# Mutating a nanobody against a MerR family regulator

The target was a bacterial transcriptional regulator of the MerR family.

Target sequence: MVQIPEDRKYFRIGEASRIVGVEPYVLRYWESEFSQIRPQRADSNQRTYQKQDLETLLEIKRLLYEEKMTIEGARLRFKGEKSEKPAFSEPILEEAKRELRHILEILG

Starting nanobody, numbered sequentially along the chain: QVQLVESGGGMVQPGGSLRLSCAASGFTLSKYSMSWVRRAPGKGPEWVSDIYAYLGTKWYADSVKGRFTISRDNAKNTLYLQMNSLKPEDTALYYCARKRTVNSRRYDHWGQGTQVTVSS

Backbone model:
């Protein structure tokens, strides 16, 4: 995995290509196929990736190349992320399950 | 099977330090985004810190910035939380949790938690 300086926040497509390890045209293709990748346009209208974009691209690469998923299969892995409820809406339920389990252990 | 086991909690005086560990098994730690989440007595869960899959981009809640450091050791498949300058309000049960996908706001696995108590 390519090392990058901790203070780098923005990357152009050539830098992103080297970090992710695919050609720039592959990055552009994945942008069209995966809505999670939304690089910004700089003042010169150049694509600018953030670290989060690079991390998403690296996951896409793993899903396609290592896990041998189709594009559609990889999309399904990401389906629902935008509409996901925050994890903390679920901790209340997990707390109730834990309390119930504790009560059952006492009664047992 | 996926397991997360926290350790390193304990009782410490204000201003002290602790390092929490989360030993992961059944998956490669660096391929998943991970969080520390804490639950203080009588309160709901509070997100503390994230480390993202692959590049390891780190994020912190404002309440812990500058005091806590998340890290991972990929060779040991272990996540860490270094906690410095501890305050009584840091008292909580601390969980490590694995995110479902890189940017997911849901967790698919939780550890059992390790207790941190900060009191004089």
């Amino acid at each position: 995995m390519v090392q990058i300086p901790e203070d780098r926040k923005y990357f152009r497509i050539g830098e992103a290509s080297r970090i992710v390890g695919v050609e720039p045209y592959v990055l552009r293709y994945w942008e069209s196929e995966f809505s999670q990748i939304r690089p910004q346009r700089a003042d010169s209208n150049q694509r600018t990736y953030q670290k989060q974009d690079l991390e998403t691209l690296l996951e896409i690469k793993r899903l396609l190349y290592e896990e041998k998923m189709t594009i559609e299969g990889a999309r399904l892995r990401f389906k629902g992320e935008k509409s996901e409820k925050p994890a903390f809406s679920e901790p209340i339920l997990e707390e109730a399950k834990r309390e119930l389990r504790h009560i059952l252990e006492i009664l047992g | 099977q996926v397991q997360l086991v926290e350790s390193g909690g304990g009782m410490v005086q204000p201003g002290g330090s602790l390092r929490l560990s989360c030993a992961a098994s059944g998956f490669t730690l660096s391929k998943y985004s991970m969080s520390w989440v804490r639950r203080a007595p009588g309160k709901g869960p509070e997100w503390v810190s994230d480390i993202y899959a692959y590049l390891g981009t780190k994020w912190y809640a404002d309440s812990v910035k500058g005091r806590f450091t998340i890290s991972r050791d990929n060779a040991k498949n272990t996540l860490y939380l270094q906690m410095n300058s501890l305050k009584p309000e840091d008292t909580a049960l601390y969980y490590c949790a694995r995110k479902r996908t890189v940017n997911s706001r849901r967790y698919d696995h939780w550890g059992q938690g390790t207790q941190v108590t900060v009191s004089s």

All structures and binding effects here were predicted by a model, and experiments might show something different.

## Design 1

Y52→M/Y54→R/V102→Y was predicted to bind worse than the starting nanobody, which remained the incumbent. The mutations removed two aromatic rings from the binding loop CDR2 and added one to CDR3. Neither nanobody had a reliable pose on the target, so contacts could not explain the difference.

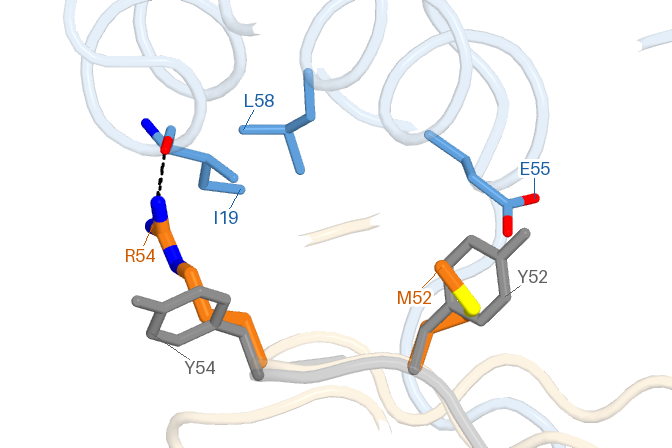
Y54→R/Y52→M with target I19, E55 and L58, the old binder overlaid on the new pose, showing old side chains in gray, new ones in orange and target residues in blue. Dashes in these pictures mark polar contacts in a single prediction; only those that persist from model to model count as bonds in the text.

## Design 2

With Y54→L/L55→F/T101→Y, predicted binding was worse than the incumbent's. In effect, an aromatic ring moved one position along CDR2, while a small polar CDR3 residue became a bulky tyrosine. The nanobody's placement remained uncertain.

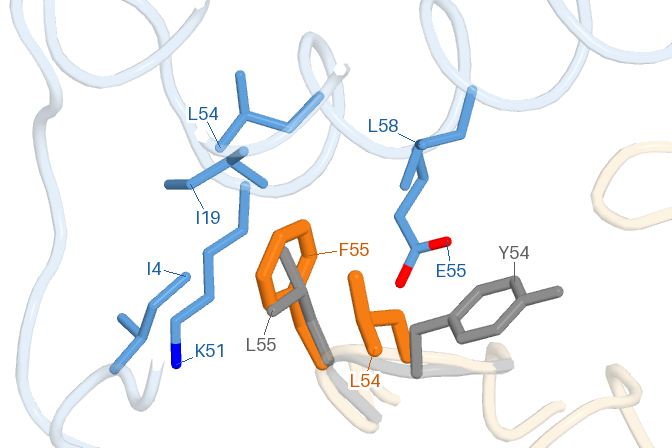
L55→F/Y54→L with target I4, L54, E55 and L58, the old binder overlaid on the new pose.

## Design 3

L55→W/T101→L/S104→R was also predicted to bind worse. All three side chains grew, adding hydrophobic surface to CDR2 and CDR3 and a positive charge to CDR3, but no dependable interface emerged.

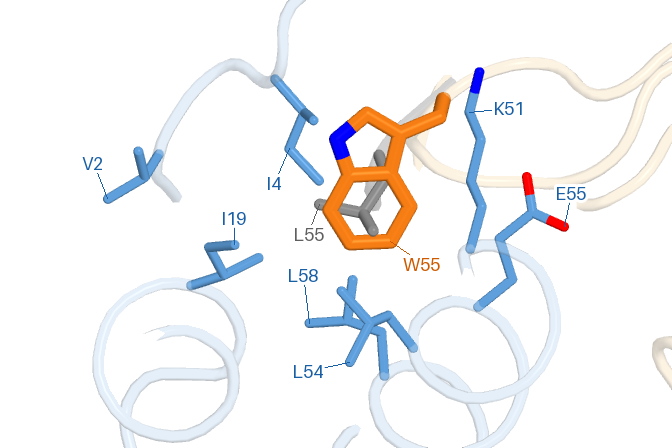
L55→W with target V2, I4, K51 and E55.

## Design 4

Y52→H/T57→D/S104→R lost to the incumbent in predicted binding. CDR2 received a smaller ring and an acid, while CDR3 gained an arginine. Whether either new charge found a partner on the target was unresolved.

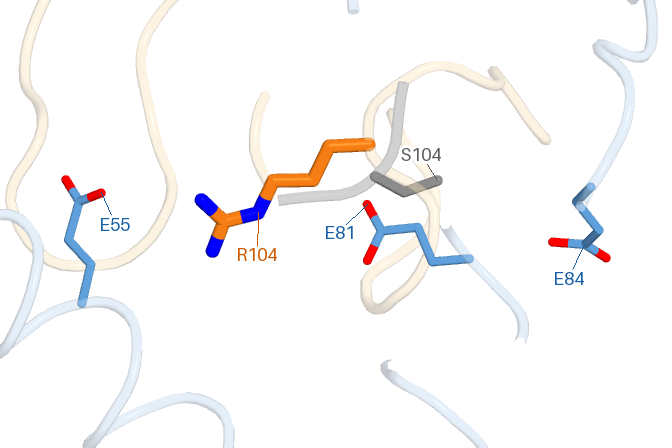
S104→R with target E55, E81 and E84.

## Design 5

For Y52→D/Y54→F/W59→F, the prediction was worse binding. All three mutations lay in CDR2, where an acid replaced one tyrosine, another tyrosine lost its hydroxyl, and tryptophan shrank to a single ring. No trustworthy contacts were available to interpret.

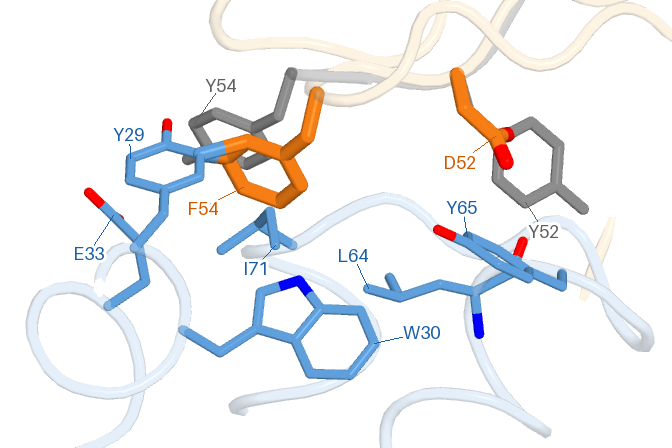
Y54→F/Y52→D with target Y29, W30, E33 and Y65, the old binder overlaid on the new pose.

## Design 6

Y54→I/T57→K/S104→W was predicted to bind worse than the incumbent. It put a branched hydrophobic residue and a positive charge in CDR2 and a large aromatic in CDR3, without settling the pose.

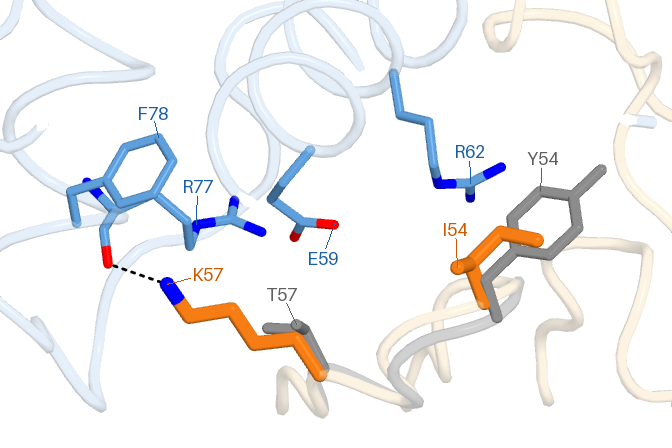
Y54→I/T57→K with target E59, R62, R77 and F78, the old binder overlaid on the new pose.

## Design 7

Y52→R/G56→K/R105→S weakened predicted binding. CDR2 gained two positive charges and CDR3 lost one. Replacing glycine can also restrict a loop's shape, but the modelled complex was too uncertain to support that explanation.

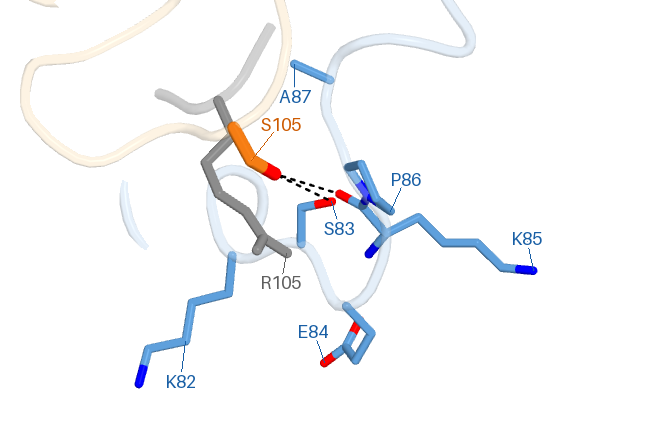
R105→S with target K82, S83, E84 and P86.

## Design 8

The nanobody carrying T57→R/T101→K/R106→D was expected to bind worse. A threonine in each of CDR2 and CDR3 became basic, and the charge at CDR3 position 106 was reversed. This redistribution gave no clear binding arrangement.

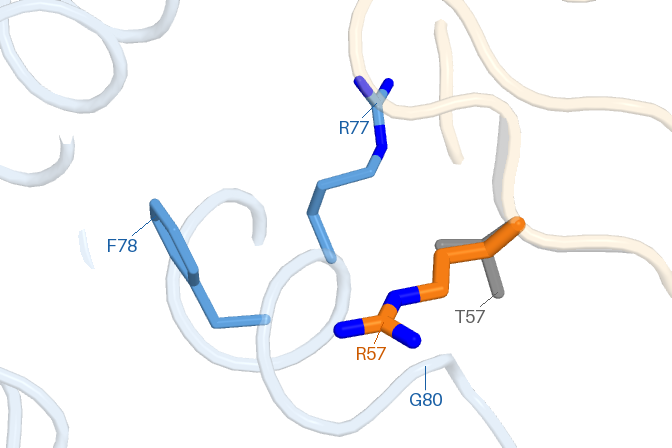
T57→R with target R77, F78 and G80, the old binder overlaid on the new pose.

## Design 9

After L55→R/T101→Q/R106→Q, computed binding was worse. A hydrophobic CDR2 residue became charged, and CDR3 took two glutamines. These neutral side chains can donate and accept hydrogen bonds, but no partners could be assigned reliably.

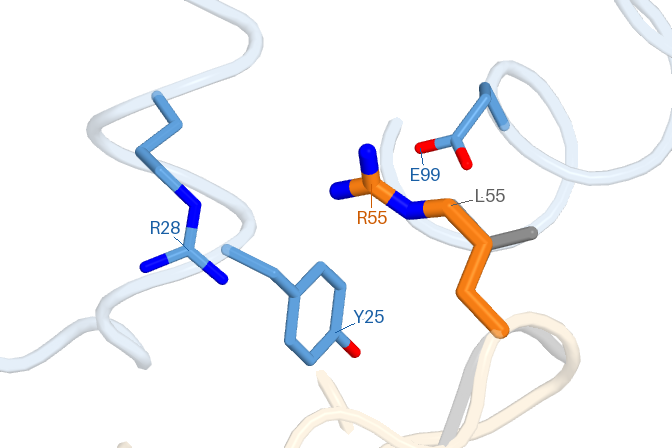
L55→R with target Y25, R28 and E99, the old binder overlaid on the new pose.

## Design 10

K31→Q/T101→R/R105→L was predicted to bind worse. It removed a positive charge from CDR1, relocated one within CDR3 and added a leucine. With the pose in doubt, the cause stayed open.

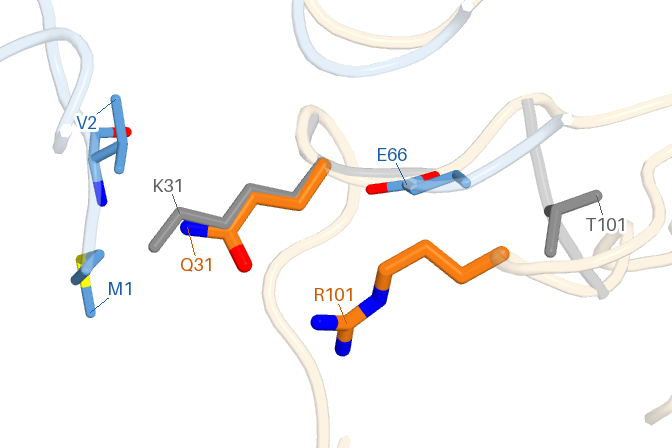
T101→R/K31→Q with target M1, V2 and E66, the old binder overlaid on the new pose.

## Design 11

L55→Y/W59→L/S104→R gave worse modelled binding and no convincing pose. CDR2 gained one aromatic and lost another. The CDR3 mutation S104→R had also appeared in designs 3 and 4, but never alone, so it could not be singled out for blame.

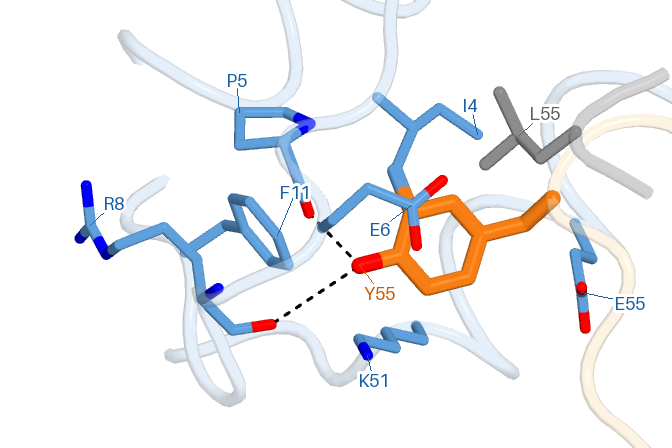
L55→Y with target I4, F11, K51 and E55.

## Design 12

With L55→Y/V102→L/Y107→H, the nanobody was predicted to bind worse. Tyrosine at CDR2 position 55 came this time with a longer aliphatic residue and a smaller ring in CDR3. The structure was again too doubtful to suggest why.

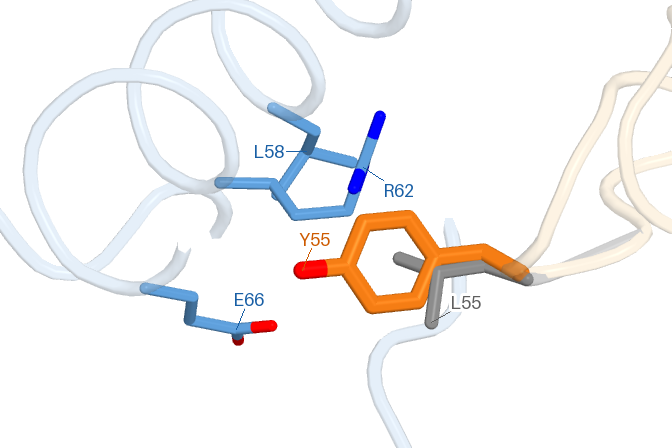
L55→Y with target L58, R62 and E66, the old binder overlaid on the new pose.

## Design 13

Y52→H/T101→E/R105→K fell short of the incumbent in predicted binding. Alongside the CDR2 histidine, CDR3 gained an acid and exchanged one basic residue for another. Its position on the target remained ambiguous.

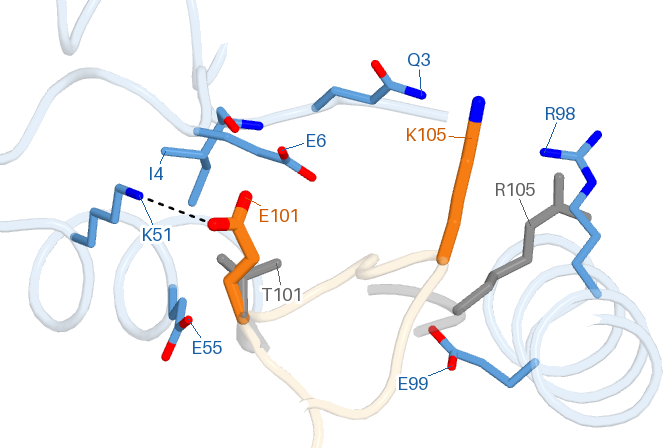
T101→E/R105→K with target K51, E55, R98 and E99, the old binder overlaid on the new pose.

## Design 14

Y54→W/N103→Q/S104→F was predicted to bind worse, leaving the starting nanobody as the incumbent. A larger ring in CDR2, with a longer amide and a new ring in CDR3, offered more surface to bury but produced no well-defined interface.

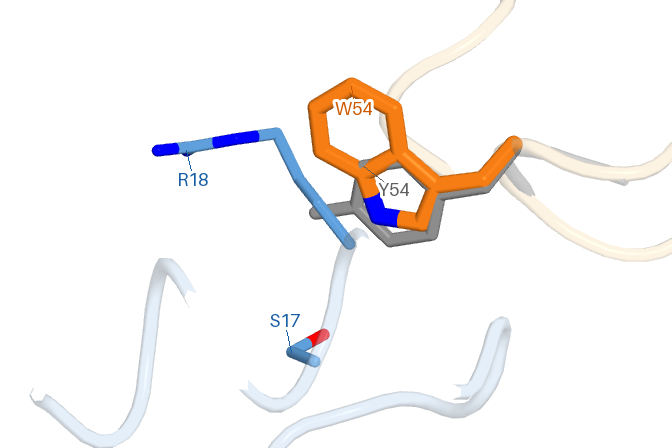
Y54→W with target S17 and R18, the old binder overlaid on the new pose.

## Design 15

Y52→A/Y54→F/R100→V was predicted to bind far better and became the incumbent. Unlike its parent, it had a pose clear enough to interpret. In CDR2, A52 lay against target E55. Binder F54 hydrogen-bonded through its backbone to that glutamate and packed against target L58, E59 and R62. In CDR3, V100 rested on target R77.

Alanine may have let CDR2 approach the target helix closely, while phenylalanine plausibly suited the leucine and the hydrocarbon stems of its charged neighbors. Removing binder R100 may also have relieved repulsion from target R77. No mutation was tested alone, however. Y54→F had also been part of design 5, so its presence did not guarantee a gain.

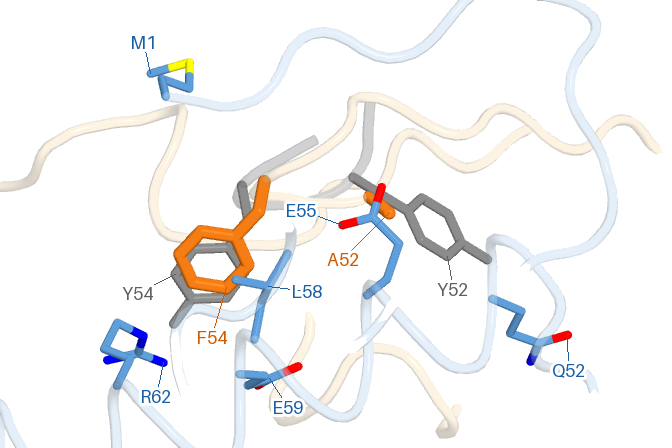
Y54→F/Y52→A with target E55, L58, E59 and R62.

## Design 16

Adding L29→F/Y32→R/L55→V made predicted binding far better again, and all three mutations were carried forward. In CDR2, L55 had touched target I4, L54, E55 and L58. The shorter V55 touched target I4, K51 and E55 and kept the backbone hydrogen bond to E55. In CDR1, position 29 made no consistent target contact before or after. Binder Y32 had packed against target R62, whereas R32 placed a like charge near it, which is normally unfavorable.

New contacts appeared elsewhere. Binder F54 formed a backbone-to-backbone hydrogen bond with target V2, framework R72 met target M1, and binder R106 hydrogen-bonded to the backbone of target R77. The smaller valine may have made room for the target's N-terminus, or the CDR1 mutations may have adjusted the loops. The contacts at the mutated positions did not by themselves explain so large a gain.

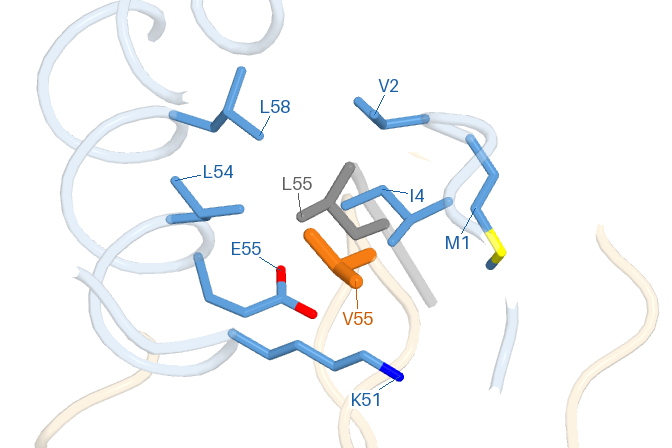
L55→V with target M1, V2, I4, K51 and E55.

## Design 17

F54→Y/V55→L/T101→G was predicted to bind far worse, and the incumbent stayed. In CDR2, Y54 gained a hydrogen bond to target R62 but lost the backbone bond to target V2, while L55 regained contact with target L54 and L58. In CDR3, T101 had packed against target R77 and F78, whereas glycine only grazed target E59 and E81.

The pose shifted as well. Binder R39 and S104 reached target I92 and E81 respectively, while binder R72 left target M1 and binder N103 left target Q36. The like charges of binder R32 and target R62 also separated.

Glycine may have cost CDR3 both packing and rigidity, though the two CDR2 reversions could have shared the responsibility. An extra hydrogen bond and relief of an apparent repulsion were evidently not enough to compensate.

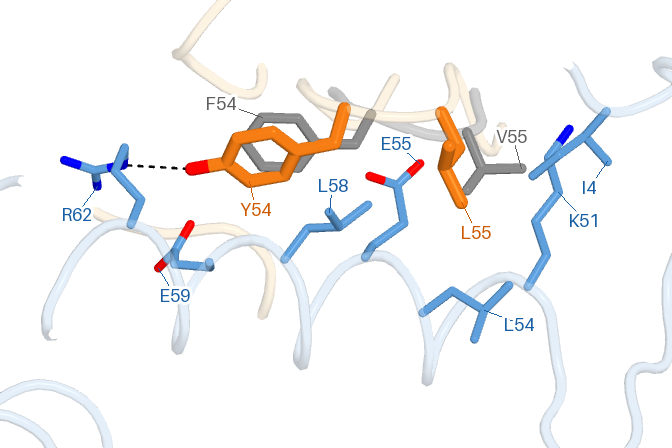
V55→L/F54→Y with target I4, L54, E55, L58 and R62.

## What the predictions favored

Design 16 was the best overall and was predicted to bind far better than the start, with a confidently modelled interface. It carried L29→F/Y32→R/Y52→A/Y54→F/L55→V/R100→V.

Final sequence: QVQLVESGGGMVQPGGSLRLSCAASGFTFSKRSMSWVRRAPGKGPEWVSDIAAFVGTKWYADSVKGRFTISRDNAKNTLYLQMNSLKPEDTALYYCARKVTVNSRRYDHWGQGTQVTVSS

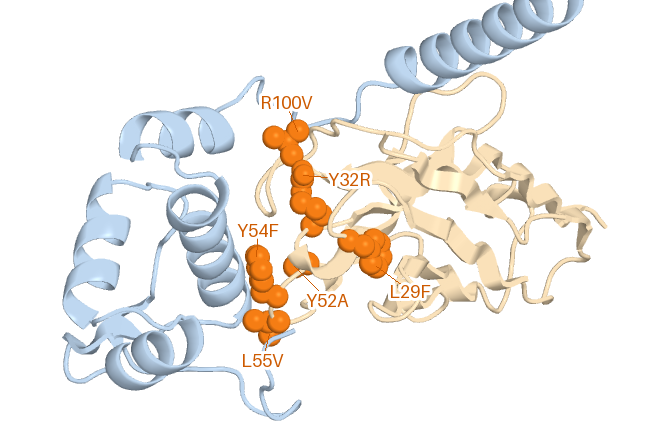
The whole final complex, with the target in pale blue, the binder in pale orange and side chains that differ from the start as orange spheres.

The predictions favored a compact, largely nonpolar CDR2 against the helix bearing target E55: a small residue at 52, phenylalanine at 54 and a short branched side chain at 55. Target E55 accepted hydrogen bonds from the binder backbone at positions 54 to 57 and from the T57 side chain, so loop shape appeared to matter more here than an opposing charge. Farther along the helix, binder K31 did supply such a charge, forming a salt bridge with target E66.

In CDR3, the favored side chains at 100 to 103 were modest in size and uncharged. V100 and T101 together covered target R77 and F78, V102 packed against target E55 and T56 with a backbone hydrogen bond to E59, and N103 hydrogen-bonded to target T56. Beyond them, binder R106 held the backbone of target R77. Binder Y107 and framework V37, P45, Y95 and W110 provided a hydrophobic surface for target P86, F88 and P91.

The predictions disfavored the tested combinations that added bulk or charge to the unanchored starting loops, as well as larger residues at 54 and 55 together with glycine at 101. Binder R32 was tolerated beside target R62 but was never shown to help. Because every design changed three residues, these preferences applied to combinations, and the value of each single mutation remained an inference.